The target is a HEPN domain-containing protein from Alphaproteobacteria.

Target sequence: MAILNPEHLFQQAEQLIVPPAAGPPRQVNIRRAISAAYYGLFHATQIAAADQFVGKTKQGTPLYALGYRSVDHRDLRLLCEEVKKSKLSAKYLPFAPSGSFGANLQAFAFAVLELQEKRHEADYNPMIRVKSLDAQAAIRMARAALTRFEAARTQSQDAFLTLLTLLLFPPR

Starting nanobody sequence: EVKLVESGGGLVQPGGSLRLSCAASGSSVKIFVLGWYRQTPGKQRDLVADISDAGGTEYGDSVKGRFTISRDNTKNTVYLQMNSLKPEDTAVYYCYGFDTKFIEYWGQGTQVTVSS

In silico complex, binder last:
């Protein structure tokens, strides 16, 4: 099983919006670039979760693939809705011992939600023409969010572990 | 266009305190994260501290427990209280931030010198 590389998805997104010799990039490529920007960020969370709970040295094994595929788009969205808050709900507050996930993960959560919204608008509103600049902004946001996510891994280790744990094991 | 203006730098003795401030102006777009990086000659800029508009903070390892970042969202201003200053805290301190479109902004820098 090949593990997707978030950087390769960002590079693919950038190539999709390179202007052709004549005219602007096609709408299908602009919309795919926005999708790839989000998907790169999503796969980074899958990799982080599988690395944490299965192990980097087990990449290429069925167990790693199971951990990787256990990350769910809906669960990520719901978690990010909490993580971005200044005041966590009673459901999540017990898991965040300092009362917040910190600036890095708040920025990451904001970006995940914005990118899902951009992709949803592009997918569900056929009357709006998505511009190359919108895709450029989405790619910039996704790259910056990944940088913040990776910074949290070293700068906010407890919050980062809490995020990955809640992503795989949402409270019920 | 966003402009970040630092103030509060200067010369201070070891063990002393200093308070930096940075005001963000000129933006119709909300400034999401504000904070501080520092740079010594020949080295890359290192995170000192930052704070989001939701109040989440990050600190560099070498300043935890000694520095405190705070933010006044009504003034778009961030403050860095630096206590127990050491000679290794000597650097140019840059205000840094990004808006909700993740466009980055940097201040001009202010010199902080910790010397006997």
């Amino acid at each position: 099983m090949a593990i997707l590389n978030p950087e390769h998805l960002f590079q693919q997104a950038e190539q999709l919006i390179v202007p052709p010799a004549a005219g602007p990039p096609r709408q299908v490529n602009i919309r795919r670039a926005i999708s790839a920007a989000y998907y790169g960020l999503f796969h980074a969370t899958q990799i982080a979760a599988a690395d944490q709970f299965v192990g980097k040295t087990k990449q290429g094994t069925p167990l790693y693939a199971l951990g990787y595929r256990s990350v769910d788009h809906r669960d990520l969205r719901l978690l990010c809705e909490e993580v971005k808050k200044s005041k966590l709900s009673a459901k999540y507050l017990p898991f965040a011992p300092s009362g917040s996930f910190g600036a890095n993960l708040q920025a990451f959560a904001f970006a995940v939600l914005e990118l899902q919204e951009k992709r949803h608008e592009a997918d569900y509103n056929p009357m709006i023409r998505v511009k190359s600049l919108d895709a450029q902004a989405a790619i910039r946001m996704a790259r910056a969010a990944l940088t913040r996510f990776e910074a949290a891994r070293t700068q906010s280790q407890d919050a980062f572990l809490t995020l990955l744990t809640l992503l795989l094991f949402p409270p019920r | 266009e966003v402009k970040l203006v630092e103030s509060g730098g200067g010369l201070v003795q070891p063990g002393g305190s200093l308070r930096l401030s940075c005001a963000a102006s000129g933006s119709s777009v909300k400034i999401f994260v504000l904070g501080w990086y520092r740079q010594t000659p020949g080295k890359q800029r290192d995170l000192v501290a930052d704070i989001s508009d939701a109040g989440g903070t990050e600190y560099g390892d070498s300043v935890k427990g000694r520095f405190t970042i705070s933010r006044d969202n009504t003034k778009n201003t961030v403050y860095l209280q630096m206590n127990s200053l050491k000679p290794e805290d000597t650097a140019v301190y840059y205000c840094y931030g990004f808006d909700t479109k993740f466009i980055e902004y940097w201040g001009q820098g202010t010199q902080v010198t910790v010397s006997s």

All structures and binding effects here are computed rather than measured, and they may be mistaken.

The first trial is p.Asp50Trp, in the binder's CDR2 (numbering runs sequentially along each chain). Asp50 forms a salt bridge with the target's Arg148. In the model, the mutation renders the binder far less sticky toward the target. No reliable pose emerges, so there are no new contacts to read. The charge pair is necessarily gone, but the indole may simply be too bulky for this spot.

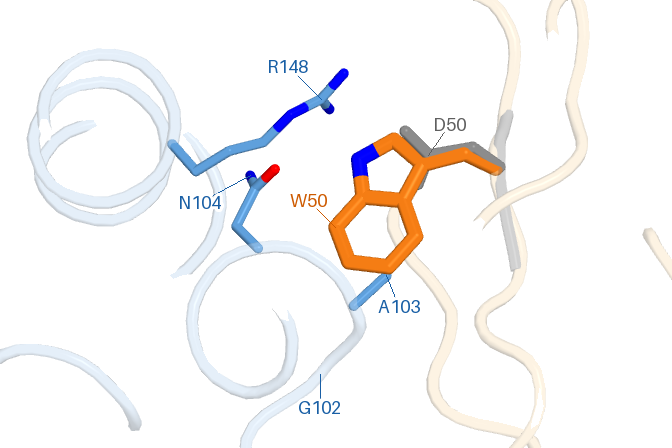
Close-up of p.Asp50Trp overlaid on the earlier pose, with the old side chain gray, the new one orange, and target residues including Asn104 and Arg148 blue. Dashes in these pictures mark polar contacts in a single prediction; only those that persist from model to model count as bonds in the text.

Next comes p.Ser52Thr, also in CDR2. Ser52 rests against the target's Ala103 and hydrogen-bonds to its Gln106. With this variant, interaction with the target is predicted to be strongly disfavoured. The binder cannot be placed with confidence. Since threonine keeps the hydroxyl, the likely trouble is a lack of room for its extra methyl.

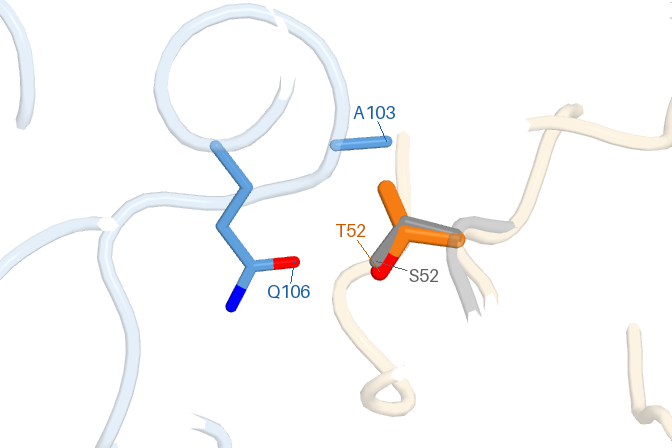
The p.Ser52Thr variant on the earlier pose, beside target Ala103 and Gln106.

In CDR3, p.Phe102Leu replaces a ring that lies across a hydrophobic, helical patch of the target: Ala107, Phe110, Ala111, Met141 and Ala144. Put simply, the mutation is expected to make the binder stick much less tightly. The pose becomes uncertain. Leucine is hydrophobic too, but probably cannot cover this alanine-rich surface as a flat ring does.

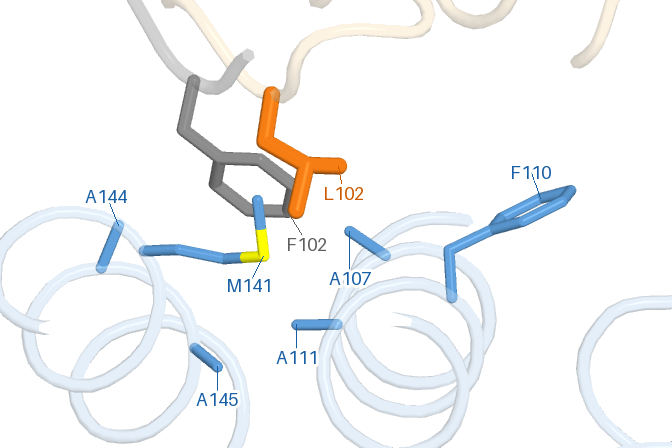
View of p.Phe102Leu with target Ala107, Phe110, Met141 and Ala144.

Back in CDR2, p.Glu58Trp changes a residue that leans on the target's Ala103 and Asn104, with hydrogen bonds to the Asn104 backbone and to Ser156. Against the running best, still the starting design, it is predicted to leave a far poorer binder. No convincing complex forms, presumably because a large ring cannot accept hydrogen bonds as the carboxylate does.

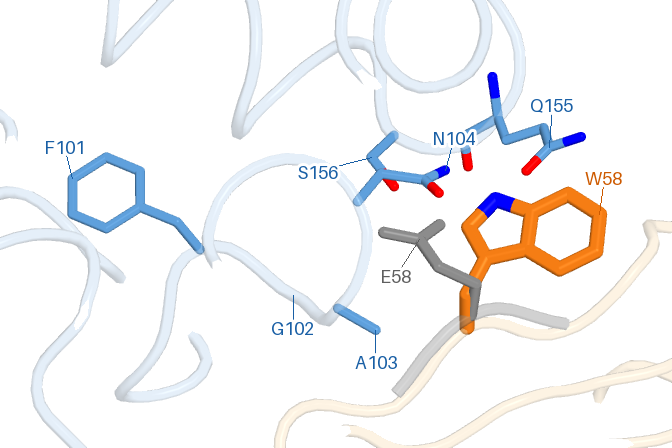
The p.Glu58Trp variant on the earlier pose, near target Ala103, Asn104 and Ser156.

The mutation p.Tyr96Trp sits in CDR3, where the tyrosine hydrogen-bonds to the target's Arg148. Against the running best, this variant loses heavily on predicted affinity. Its placement is too uncertain to show contacts, and either the missing hydroxyl or the wider ring could be responsible.

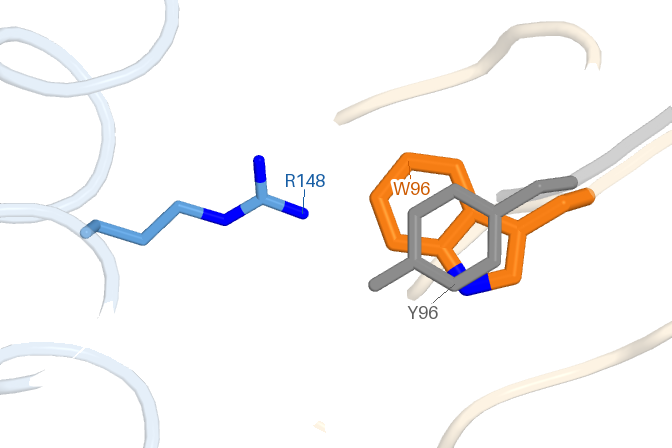
View of p.Tyr96Trp with target Arg148.

In CDR1, p.Phe32Met swaps out a ring that contacts the target's Gln106, Ala107 and Phe110. With this mutation, computed binding comes out about equal to the running best. Met32 still reaches Ala107 and Phe110, though not Gln106, which suggests that a flexible hydrophobic chain can do the job here. With nothing gained, Phe32 stays.

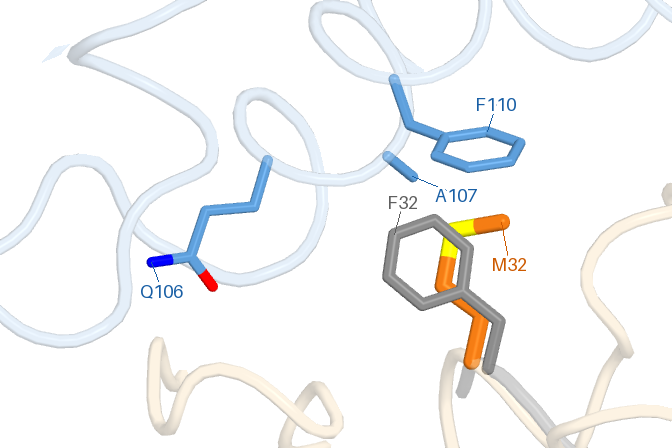
View of p.Phe32Met with target Gln106, Ala107 and Phe110.

Returning to CDR3, p.Phe102Tyr adds a hydroxyl to the ring that sits on the target's Ala107, Phe110, Ala111, Met141 and Ala144. In the model, this renders the binder far less sticky than the running best. No firm pose results. The ring itself is preserved, so the hydroxyl is the likely problem, as this hydrophobic patch may offer it neither room nor a hydrogen-bonding partner.

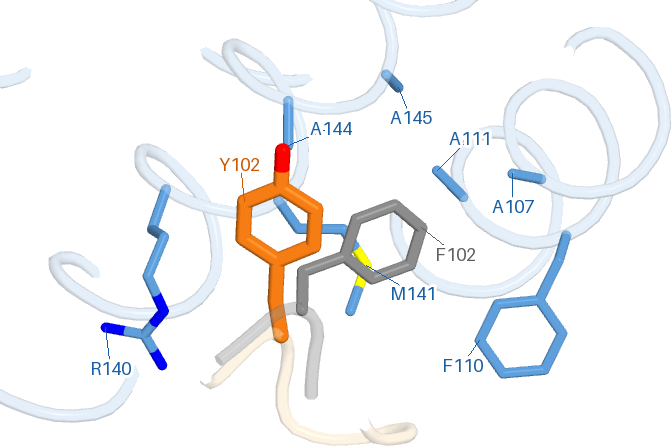
The p.Phe102Tyr variant on the earlier pose, near target Ala107, Phe110, Met141 and Ala144.

The next trial, p.Asp53Asn, turns a CDR2 acid into its amide. Asp53 has no stable contact with the target. Under this variant, the modelled interaction is strongly favoured, and it becomes the running best. Asn53 makes no stable contact either, so the contacts do not explain the gain. Removing the charge might alter the loop's conformation or its longer-range electrostatics, but that is conjecture.

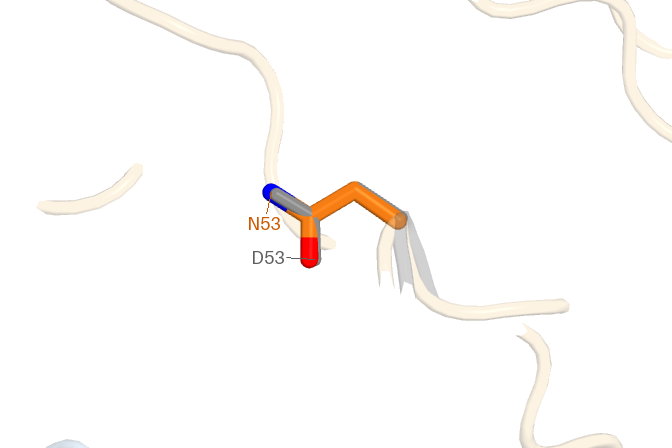
View of p.Asp53Asn, with no target residue near enough to draw.

On that background, p.Gly55Tyr adds a side chain at a CDR2 position that only grazes the target's Gln106. The prediction is simply that the binder sticks much less tightly than the running best. No dependable pose is found. The loop may need a backbone geometry that glycine adopts easily, or it may have no space for a side chain.

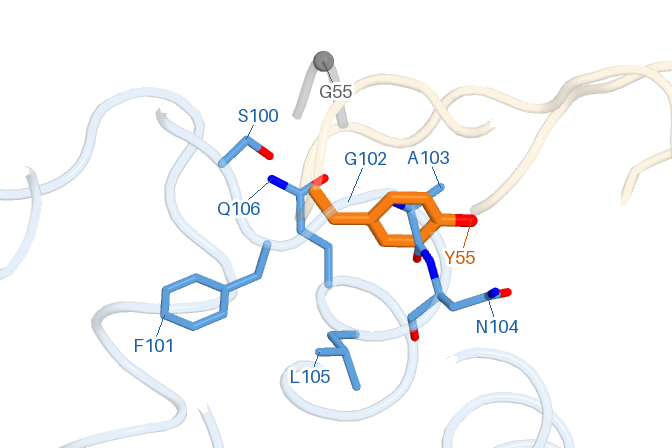
The p.Gly55Tyr variant on the earlier pose, with target Ser100 through Gln106.

With p.Phe102Ile, a β-branched chain replaces the CDR3 ring that covers the target's patch around Phe110 and Met141. Against the running best, the mutation is predicted to leave a far poorer binder. The complex is again ill defined. Taken with leucine and tyrosine, this suggests that the patch needs a side chain that is both flat and wholly nonpolar.

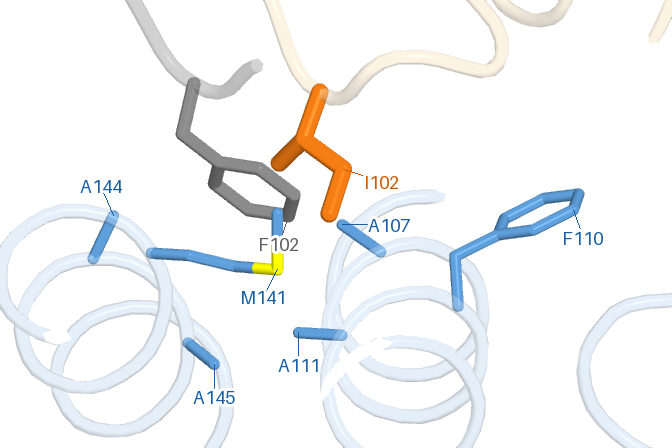
View of p.Phe102Ile with target Ala107, Phe110, Met141 and Ala144.

The mutation p.Glu58Asp shortens the CDR2 acid by one methylene. In the running best, Glu58 lies against the target's Ala103 and Asn104 and hydrogen-bonds to both their backbones and to Ser156. The variant wins on predicted affinity, and the mutation is carried forward with Asn53. Asp58 keeps those interactions and adds a hydrogen bond to the Asn104 side chain. Elsewhere, binder Val33 now meets target Ala103, and the binder's framework Leu47 meets target Gln155. Meanwhile, binder Phe32 leaves target Gln106, and binder Asp50 loses its salt bridge to target Arg148. The shorter acid probably fits this polar site more snugly, with the rest of the interface shifting around it.

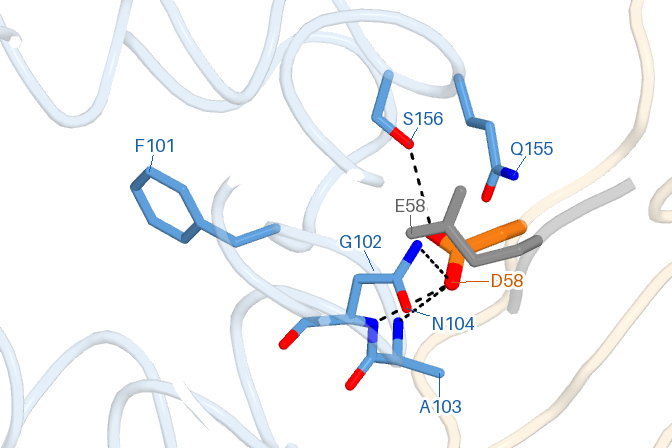
View of p.Glu58Asp with target Ala103, Asn104, Gln155 and Ser156.

Then p.Asp50Leu revisits a CDR2 aspartate that now only brushes the target's Ala103 and Asn104. With leucine, computed binding comes out stronger than for the running best, and this variant takes its place. Leu50 makes only glancing contact with those residues and with target Arg148, and binder Val33 no longer rests on Ala103, so the contacts offer little explanation. Perhaps an acid without its partner is costly to desolvate, and leucine removes that cost without the bulk of tryptophan.

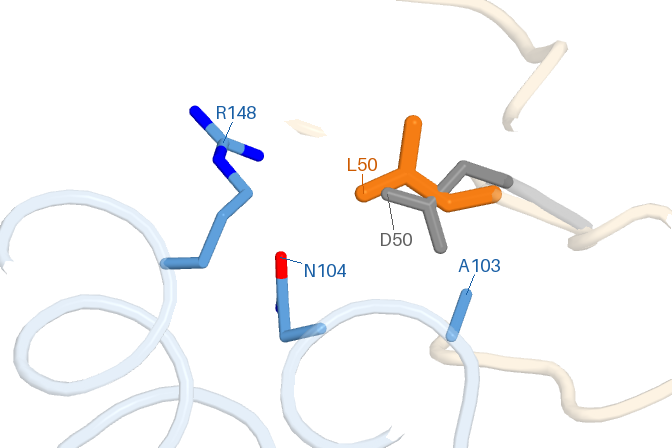
View of p.Asp50Leu with target Ala103, Asn104 and Arg148.

The next trial is p.Asp58Met. By now Asp58 nestles against the target's Gly102, Ala103 and Asn104, and it retains its hydrogen bonds to Ala103, Asn104 and Ser156. In the model, methionine renders the binder much less sticky than the running best. No trustworthy pose remains, probably because a longer, nonpolar chain leaves those polar groups without a partner.

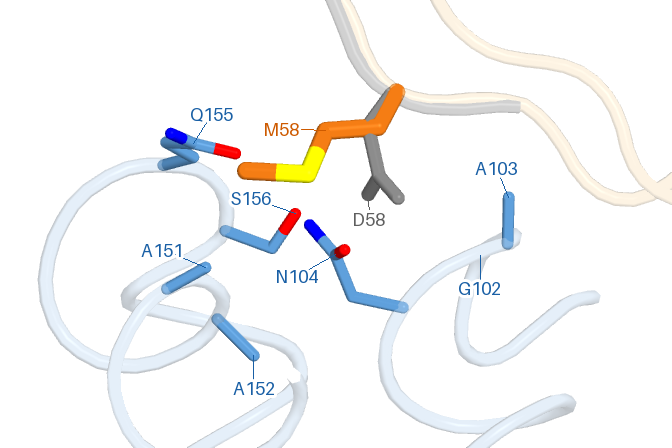
The p.Asp58Met variant on the earlier pose, near target Ala103, Asn104 and Ser156.

At the same position, p.Asp58Arg reverses the charge facing the target's Ala103, Asn104 and Ser156. Under this variant, interaction with the target is expected to be strongly disfavoured. The binder finds no settled placement. Arginine is long and donates hydrogen bonds, whereas this site appears to call for a compact acceptor.

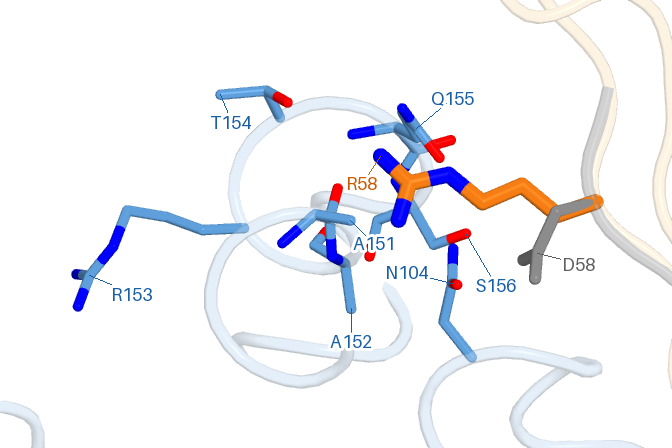
The p.Asp58Arg variant on the earlier pose, near target Asn104, Gln155 and Ser156.

One residue along CDR2, p.Tyr59Leu replaces a tyrosine that just skims the target's Gln155. Put simply, the binder is predicted to stick about as tightly as before. Leu59 has no persistent target contact, so the tyrosine's light touch seems to contribute little. The running best keeps Tyr59.

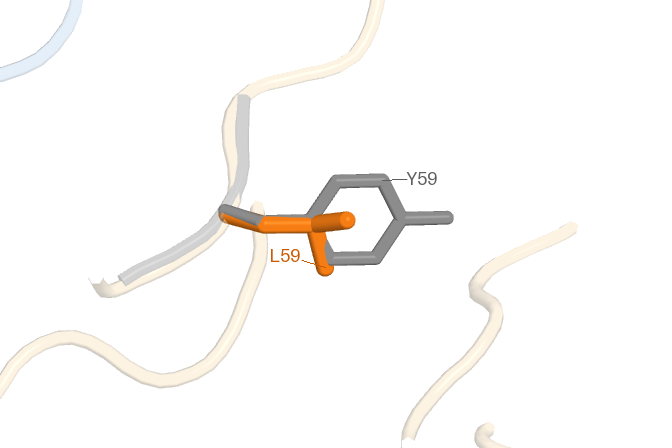
View of p.Tyr59Leu, with no target residue near enough to draw.

The mutation p.Gly55Thr puts a small polar side chain on the CDR2 glycine, which still lies at the edge of contact with the target's Gln106. Against the running best, it is predicted to leave a far poorer binder. Thr55 makes no lasting target contact, so no new interaction accounts for the drop. Since both a small and a large side chain fare badly, the loop's own need for glycine is a plausible cause.

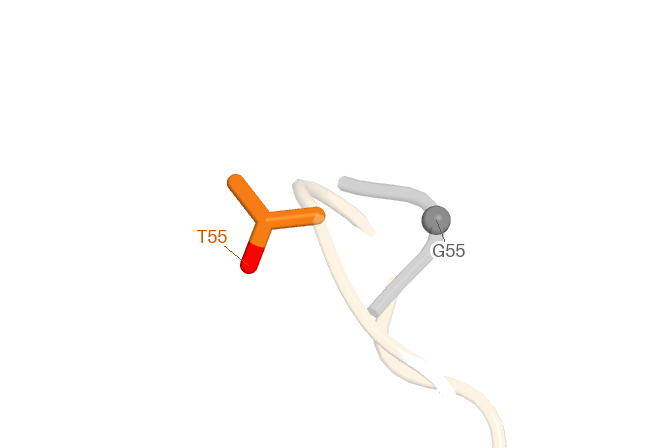
View of p.Gly55Thr with the old binder overlaid on the new pose and no target residue near enough to draw.

The overall best design is p.Asp50Leu + p.Asp53Asn + p.Glu58Asp. It is predicted to bind far better than the starting nanobody, and its interface is modelled with confidence.

Final sequence: EVKLVESGGGLVQPGGSLRLSCAASGSSVKIFVLGWYRQTPGKQRDLVALISNAGGTDYGDSVKGRFTISRDNTKNTVYLQMNSLKPEDTAVYYCYGFDTKFIEYWGQGTQVTVSS

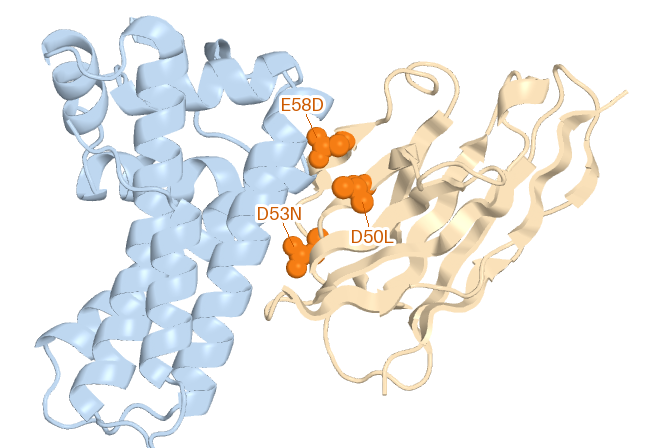
The whole final complex, with the target pale blue, the binder pale orange and the side chains that differ from the start as orange spheres.

The predictions favour a binder with a hydrophobic anchor and a polar one. Binder Phe102 covers the target's Ala107, Phe110, Ala111, Met141 and Ala144, and a plain phenyl ring does best there. At binder position 58, a short acid is preferred for hydrogen bonding to the target's Ala103, Asn104 and Ser156.

Around these anchors, binder Ser52 and the Gly56 backbone hydrogen-bond to target Gln106, and the binder's Lys101 backbone engages target Arg140. Binder Phe32, Phe98 and Thr100 extend the cover over the target's helical surface, with methionine an acceptable substitute at 32. The models also prefer asparagine to aspartate at binder position 53 and, at least once Asp58 is present, leucine at 50, although neither makes substantial contact.

The changes to avoid in the binder are tryptophan at 50, 58 or 96, methionine or arginine at 58, threonine at 52, and replacement of Phe102 or Gly55.